Side-chain changes in a minibinder against a Thermococci DUF3213 protein

The target, a DUF3213 domain-containing protein from Thermococci: MIRIDFKFDNITPEEARRMQYKLAINLAVYRVFLNGYSKSGYIIFDESKLSREEILQMLEEFKPEIIREKTLTPDELIIESLSWKNIAAA

The starting minibinder, 65 residues long: NRNSPASRQKKRNAIAFFESLIKRMREHPEDAAYLAMNYEGNDLERDVVIGQLERIIAVLKKELA

Backbone model:
């Protein structure tokens, strides 16, 4: 699985929420977060089902810049998913 | 070492936690909307969040198989 971190040159909070939803319902996506205020985000996905080129095409209008890309192990996926634990505890 | 006894226990613990969170979201739909909004900053539907958690669980279970 791959994690990509983005910055965006041109995205609003509403656009970020709509695109986050569109990506979140994709069966190849494990996690996605887009922030229209900080103009940044990340996606964690199954590269065998969804390509980085397809993701970049979906984000093209927001002028994305990849700031980090890395392959994740299942243990690293747990770490990236621990934010659910903090919310559930609240 | 991703197959050590400690690493495997960490995966089992994570599975149990995520399954309990899915159960909470299904039994208490008002909590699911609140949890999704506070974490993602967006209104994600309960079933979308459950789907994400189920995909994560599936990866972890495959590693333990």
């Amino acid at each position: 699985m791959i994690r990509i971190d983005f910055k965006f040159d041109n995205i609003t909070p509403e656009e970020a929420r709509r695109m986050q939803y569109k990506l979140a319902i994709n069966l190849a996506v494990y996690r996605v977060f887009l922030n229209g205020y900080s103009k940044s985000g990340y996606i964690i996905f199954d590269e065998s089902k969804l390509s980085r080129e397809e993701i970049l095409q979906m984000l093209e209008e927001f002028k994305p810049e990849i700031i980090r890309e890395k392959t994740l192990t299942p243990d690293e996926l747990i770490i990236e998913s621990l934010s659910w634990k903090n919310i559930a505890a609240a | 070492n991703r197959n050590s006894p400690a690493s495997r226990q960490k995966k089992r613990n994570a599975i149990a936690f995520f399954e309990s969170l899915i159960k909470r979201m299904r039994e208490h739909p008002e909590d699911a909307a609140y949890l999704a909004m506070n974490y993602e900053g967006n209104d994600l539907e309960r079933d979308v969040v459950i789907g994400q958690l189920e995909r994560i669980i599936a990866v972890l279970k495959k590693e333990l198989a």

The site combined helical surfaces around target Q20 to I25 and P74 to S81 with a strand carrying Y30 and R31. The binder laid its third helix across this area, while its first helix reached target D75 and I78, and the end of its second met target R31. The structures and all effects on binding came from computational predictions, and none was measured. Each candidate was made from the baseline, meaning the best design up to that point, and compared with it. Changes always refer to the binder.

Candidate 1 was R55S, in helix 3. The arginine had hydrogen-bonded to the backbone of target A24 and V29 and rested against L27 and Y30. Predicted affinity decreased. The serine variant could not be placed with confidence, so its contacts were unknown, but such a short side chain probably could neither reach those backbone groups nor cover the nonpolar surface beside them.

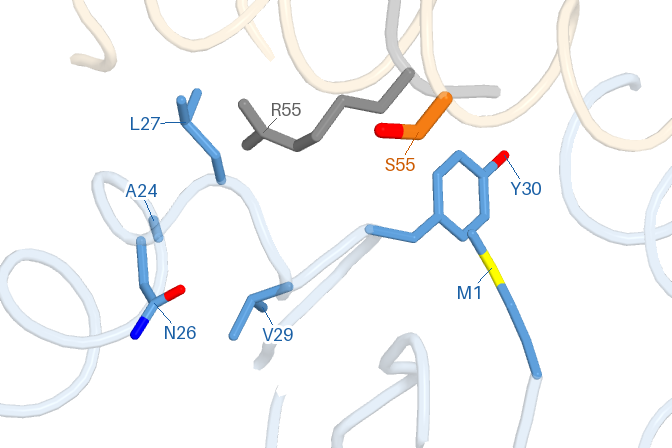
R55S near target A24, L27, V29 and Y30, with the old side chain gray, the new one orange and target residues blue. Only one of the repeated predictions is pictured each time, with dashes for its possible hydrogen bonds; the text follows the consensus of the predictions, so the two can differ.

Candidate 2 made the change E40L at the end of helix 2, where the glutamate had formed a salt bridge with target R31. It was a better predicted binder and became the baseline. L40 held R31 through a backbone hydrogen bond. Elsewhere, binder F17, D43 and Q52 gained contacts with target L82, Q20 and Y30, respectively, while binder F18 left target S81 and binder Y39 left target R31. The benefit may have come from this resettling of the interface, which apparently outweighed the lost charge pair.

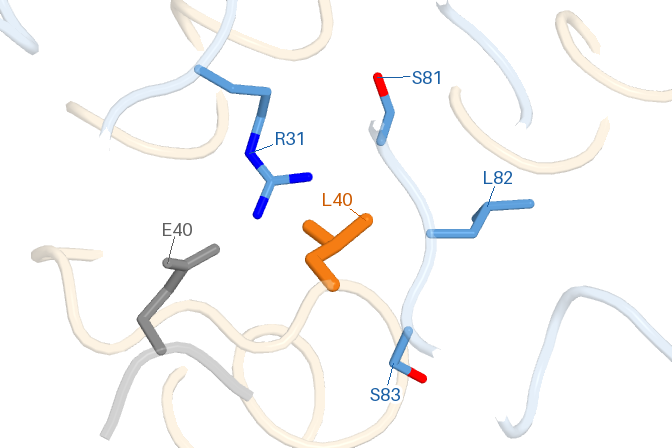
E40L beside target R31, S81, L82 and S83, with the old binder laid onto the new pose.

Candidate 3, I56N, replaced a helix 3 isoleucine nestled against target Y30, R31 and L77. It ranked far worse, and no reliable bound arrangement emerged. Asparagine is similar in size but polar, and burying its amide against a ring and a leucine would probably cost hydrogen bonds to water without replacing them.

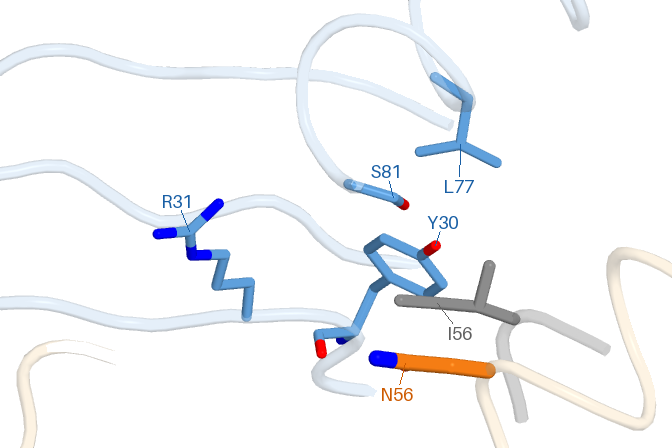
I56N among target Y30, R31, L77 and S81.

Candidate 4 combined K10F+N38K. Binder K10, in helix 1, had only grazed target I78, and binder N38, in helix 2, had made a backbone hydrogen bond to target S83. Predicted affinity increased, and both changes were kept. F10 lay against target D75, I78 and I79, whereas K38 made only slight contact with target S83 and N86. Binder V59 lost its contact with target L77. An aromatic ring covering two isoleucines seemed the likelier source of the gain, although neither change was tested alone.

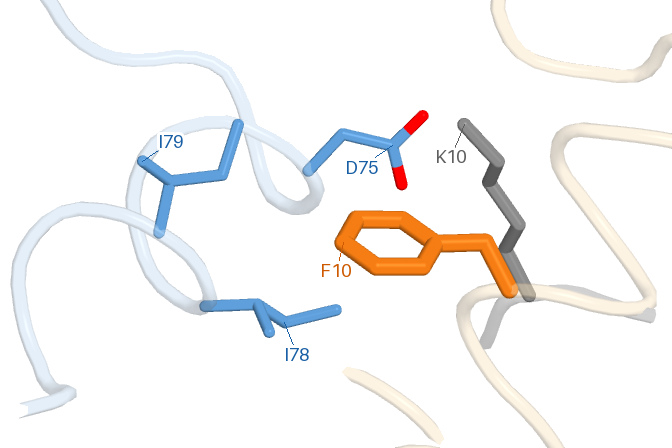
K10F with target D75, I78 and I79.

Candidate 5 was R2I+M37R. Binder R2, in the N-terminal loop, had brushed target P74, while M37 in helix 2 had no consistent partner on the target. The pair was predicted to be deleterious. Neither new side chain made a lasting contact, so the interface offered little explanation.

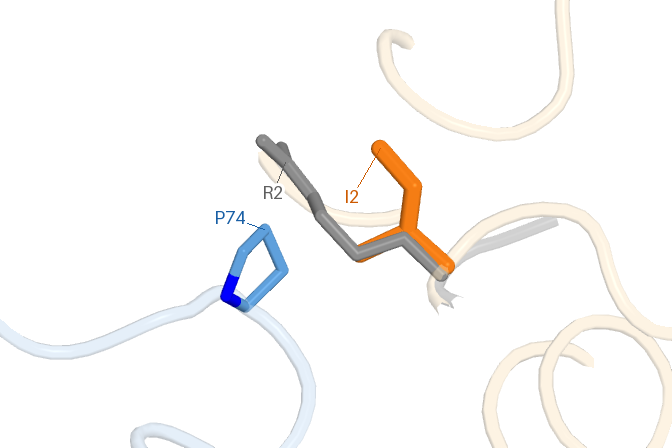
R2I next to target P74.

Candidate 6 introduced G41Y in the loop after helix 2, where the glycine had lightly touched target R31, F33 and S83. Predicted affinity was much lower, and the binder's position became uncertain. There may have been no room for a ring so near the target, or the loop may have needed backbone angles that glycine adopts most easily.

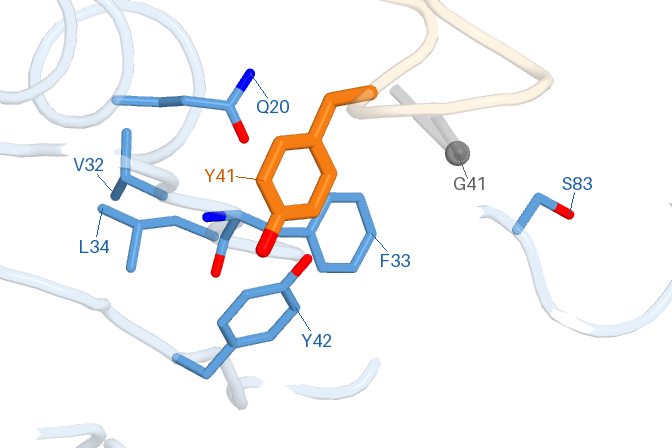
G41Y near target Q20, V32, F33 and S83, with the variant laid onto the earlier design's pose.

Candidate 7 changed two neighbors, Y39S+L40D. Binder Y39 had shared a backbone-to-backbone hydrogen bond with target S83 and leaned on target N86, and L40 had its backbone bond to target R31. This was a much poorer predicted binder, with no dependable model of the complex. Serine and aspartate are both weak helix formers and may have loosened the segment presenting those bonds, but their effects could not be separated.

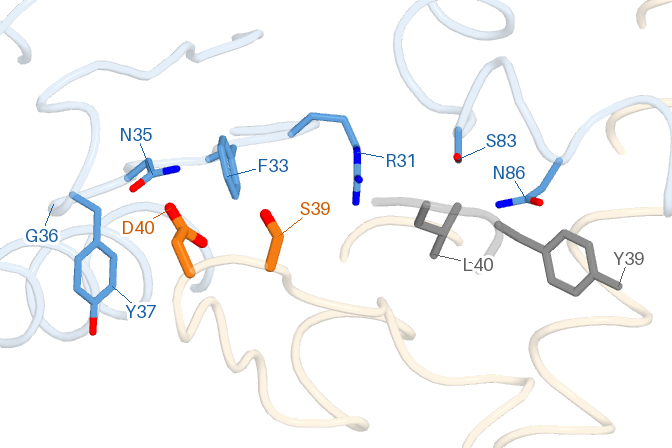
Y39S+L40D near target R31, F33, S83 and N86, with the variant laid onto the earlier design's pose.

Candidate 8 was F17W+V59Q. Binder F17, in helix 1, had contacted target L82, and V59, in helix 3, had sat against target Y30 and P74. Predicted affinity decreased sharply, and the variant could not be confidently positioned. Crowding by the larger tryptophan, a polar glutamine on a nonpolar patch, or both could have been responsible.

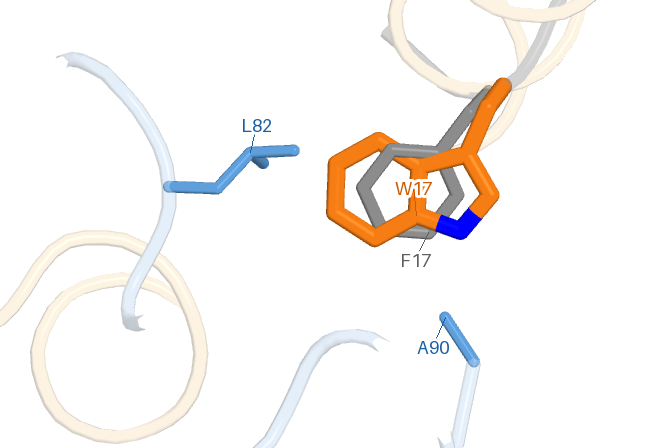
F17W near target L82 and A90, with the variant laid onto the earlier design's pose.

Candidate 9 paired F10W+R55Y. Binder F10 had covered target D75, I78 and I79, while R55 had bonded to the target backbone at A24 and V29 and lain along L27 and Y30. It ranked far below the baseline and gave no trustworthy pose. Tyrosine, like serine, cannot reproduce arginine's spread of hydrogen-bond donors, which would fit both results at position 55. The tryptophan may also have contributed.

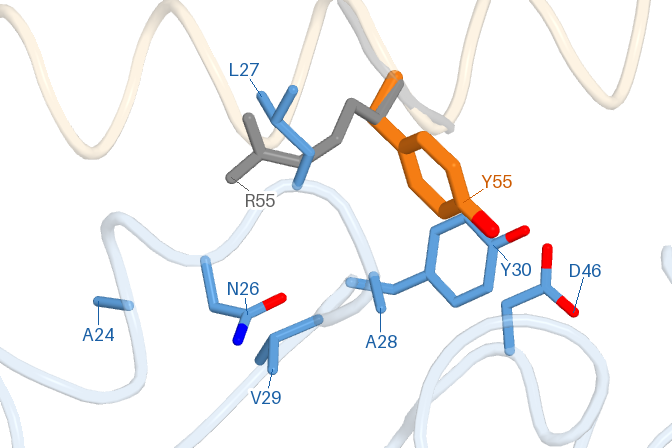
R55Y near target A24, L27, V29 and Y30, with the variant laid onto the earlier design's pose.

Candidate 10, R2E, reversed the charge of the loop residue that had just reached target P74. Predicted affinity was higher, making this the new baseline. E2 settled against target T73, P74 and D75, with hydrogen bonds to T73 and the D75 backbone. A carboxylate suits the start of a helix, where backbone NH groups lack partners, and this probably outweighed repulsion from the nearby D75 side chain. Neither arginine nor isoleucine could have offered such an acceptor.

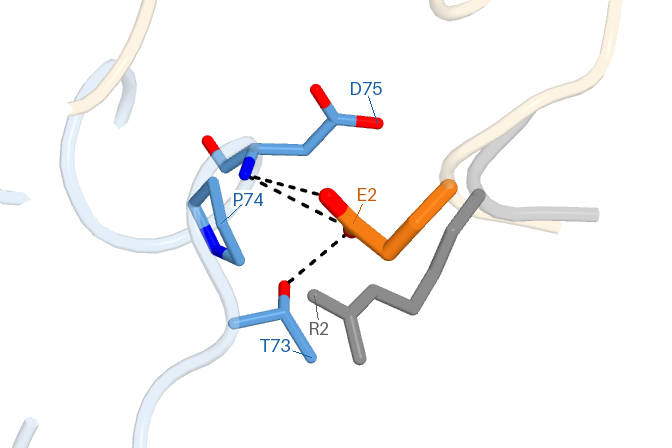
R2E with target T73, P74 and D75.

Candidate 11 was N42T+E63A. Binder N42, in the loop, had skimmed target R31, V32 and F33, and E63, late in helix 3, had rested on target P74. The combination was predicted to be beneficial and was carried forward. T42 only grazed target R31, A63 kept the P74 contact, and binder V59 regained target L77. Alanine may have let the helix end sit more snugly while removing a charge near an acidic stretch of the target, but the credit belonged to the pair.

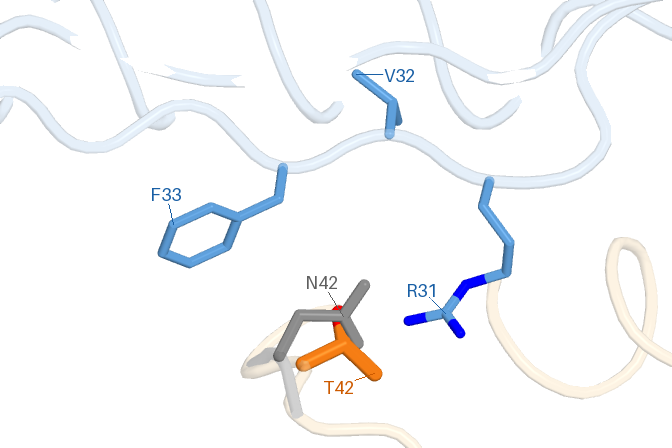
N42T beside target R31, V32 and F33.

Candidate 12 made two substitutions in helix 1, S7T+K11R. Both original residues had engaged target D75, S7 by a hydrogen bond and K11 by a salt bridge. Predicted affinity was far lower. R11 kept the salt bridge, but T7 hardly reached D75, and binder E2 lost its hold on target T73 and the D75 backbone. These polar contacts seemed to form a network so closely fitted that even chemically similar, slightly larger residues disturbed it, though which change did so was unclear.

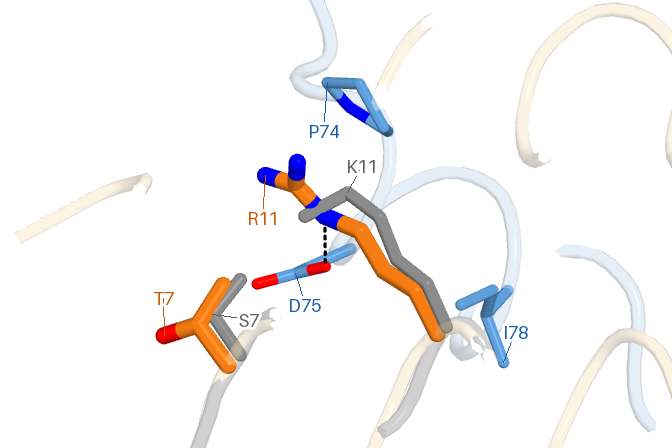
S7T+K11R with target P74, D75 and I78.

Candidate 13 carried L40N+E45V. Binder L40 had made the backbone hydrogen bond to target R31, and the loop residue E45 had marginal contact with target Y21. It ranked much worse. N40 only brushed target V32, and V45 found no steady partner. Binder L44 picked up target Y21, but the hydrogen bonds from binder Y39 to target S83 and from binder D43 to target Q20 disappeared, as did the contact of binder I56 with target R31. Together the changes appeared to have unseated the end of helix 2 and the following loop.

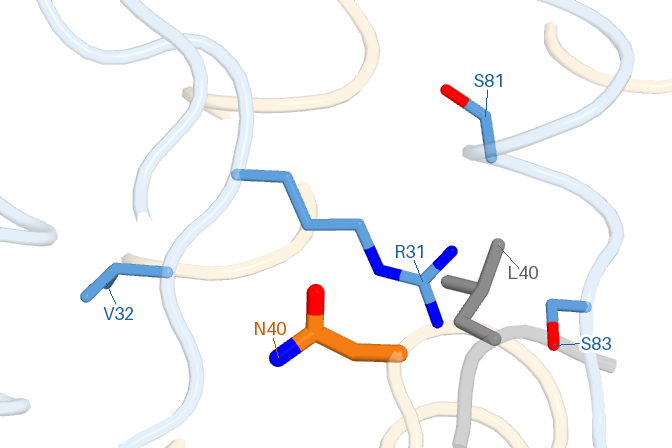
L40N near target R31, V32, S81 and S83.

Candidate 14 was S7K+L44D. Binder S7 had hydrogen-bonded to target D75, and L44, in the loop, had lain against target Q20 and A24. The result was a poorer predicted binder. K7 touched D75 without forming a salt bridge, and D44 hydrogen-bonded to Q20. Meanwhile binder E2 lost its packing and backbone bond with target D75, and binder F17 left target L82. The new polar contact apparently did not repay these losses, and either change could have been at fault.

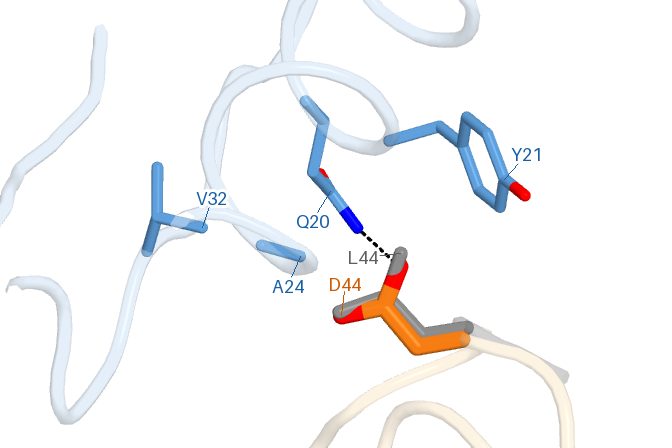
L44D with target Q20, Y21, A24 and V32.

Candidate 15 combined Y39N+V48W. Binder Y39 had paired its backbone with that of target S83, and V48, in helix 3, had fitted against target Y21, A24 and I25. Predicted affinity decreased greatly, and the binder shifted. N39 had no stable contact, and W48 only skimmed target A24, I25 and Y30. Binder F18 and R55 gained contacts with target S81 and the L27 backbone, but binder F10 lost target I79, and binder D43 and L44 both lost target Q20. Tryptophan was plausibly too large for the valine's space, although Y39N may have shared the blame.

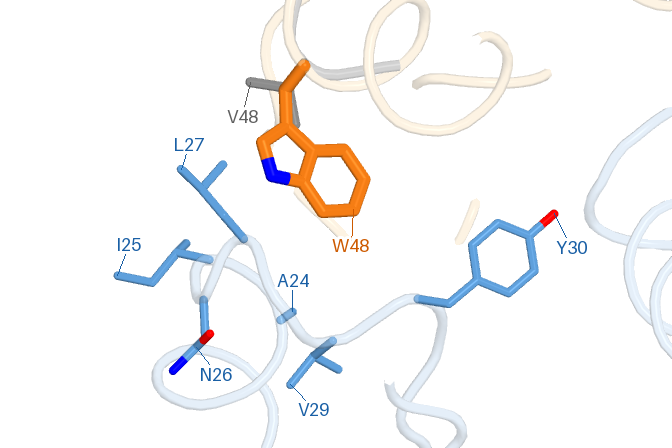
V48W near target A24, I25 and Y30, with the old binder laid onto the new pose.

Candidate 16, L44A, shortened the loop leucine that had rested on target Q20 and A24. It was predicted to be strongly deleterious. A44 made no lasting contact, binder D43 lost its bond to target Q20, and binder V48 came away from target Y21 and A24. New contacts from binder Q52, R55 and I56, farther along helix 3, did not compensate. The leucine's nonpolar bulk probably anchored its neighbors too, a reading consistent with the earlier pair containing L44D.

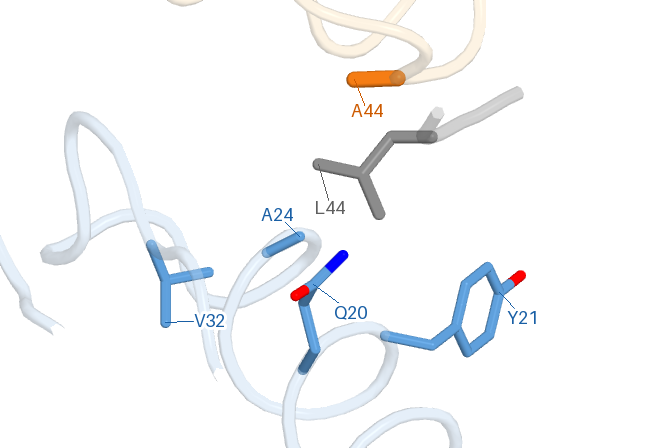
L44A with target Q20, Y21, A24 and V32.

Candidate 17 was L40N alone, again replacing the leucine that had a backbone hydrogen bond to target R31. Predicted affinity was much lower, so this change did not need E45V to do harm. N40 hydrogen-bonded to R31, yet binder Y39 lost its backbone bond with target S83 and binder L44 left target Q20. Since leucine outranked both glutamate and asparagine, and the aspartate pair also fared badly, seating this segment well probably mattered more than giving R31 a polar partner.

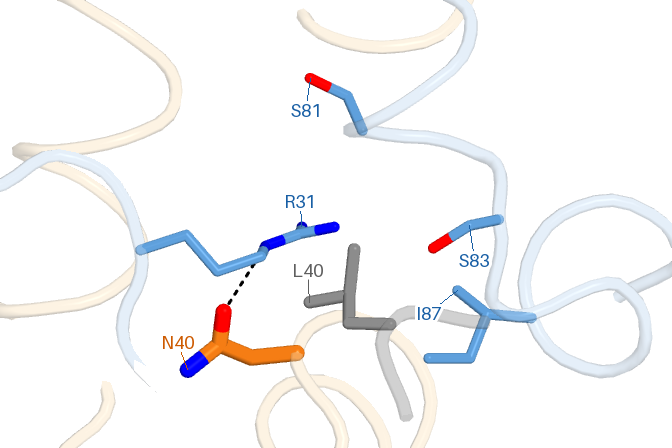
L40N beside target R31, S81, S83 and I87.

The best design overall was candidate 11, which carried R2E+K10F+N38K+E40L+N42T+E63A. It ranked far better than the start, and its interface was predicted with confidence.

Its sequence: NENSPASRQFKRNAIAFFESLIKRMREHPEDAAYLAMKYLGTDLERDVVIGQLERIIAVLKKALA

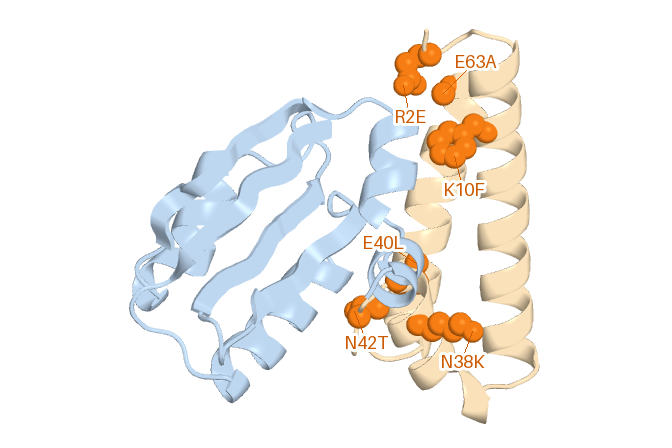
The whole final complex, with the target pale blue, the binder pale orange and side chains that differ from the start as orange spheres.

For this target, the predictions favored a largely nonpolar helix 3 face made of modest side chains. Binder V48 met target Y21, A24 and I25, while binder I56, V59, L60 and A63 covered the patch around target Y30, P74, L77 and I78. Beside them, arginine at binder position 55 reached the target backbone. Around target T73 and D75, the preferred arrangement was a polar set of binder E2, S7 and K11, followed along helix 1 by F10 on target I78 and I79, and by F17 and F18 on target L82.

In the middle of the binder, the predictions favored backbone hydrogen bonds from K38 and Y39 to target S83 and from L40 to target R31, with glycine kept at 41 and leucine at 44, next to the bond from binder D43 to target Q20. The clearest things to avoid, each shown by a single change, were asparagine at 40 or 56, tyrosine at 41, and a shortened side chain at 44 or 55. Tryptophan at 10, 17 or 48 and larger residues at 7 or 11 were also disfavored, though only ever as part of paired changes.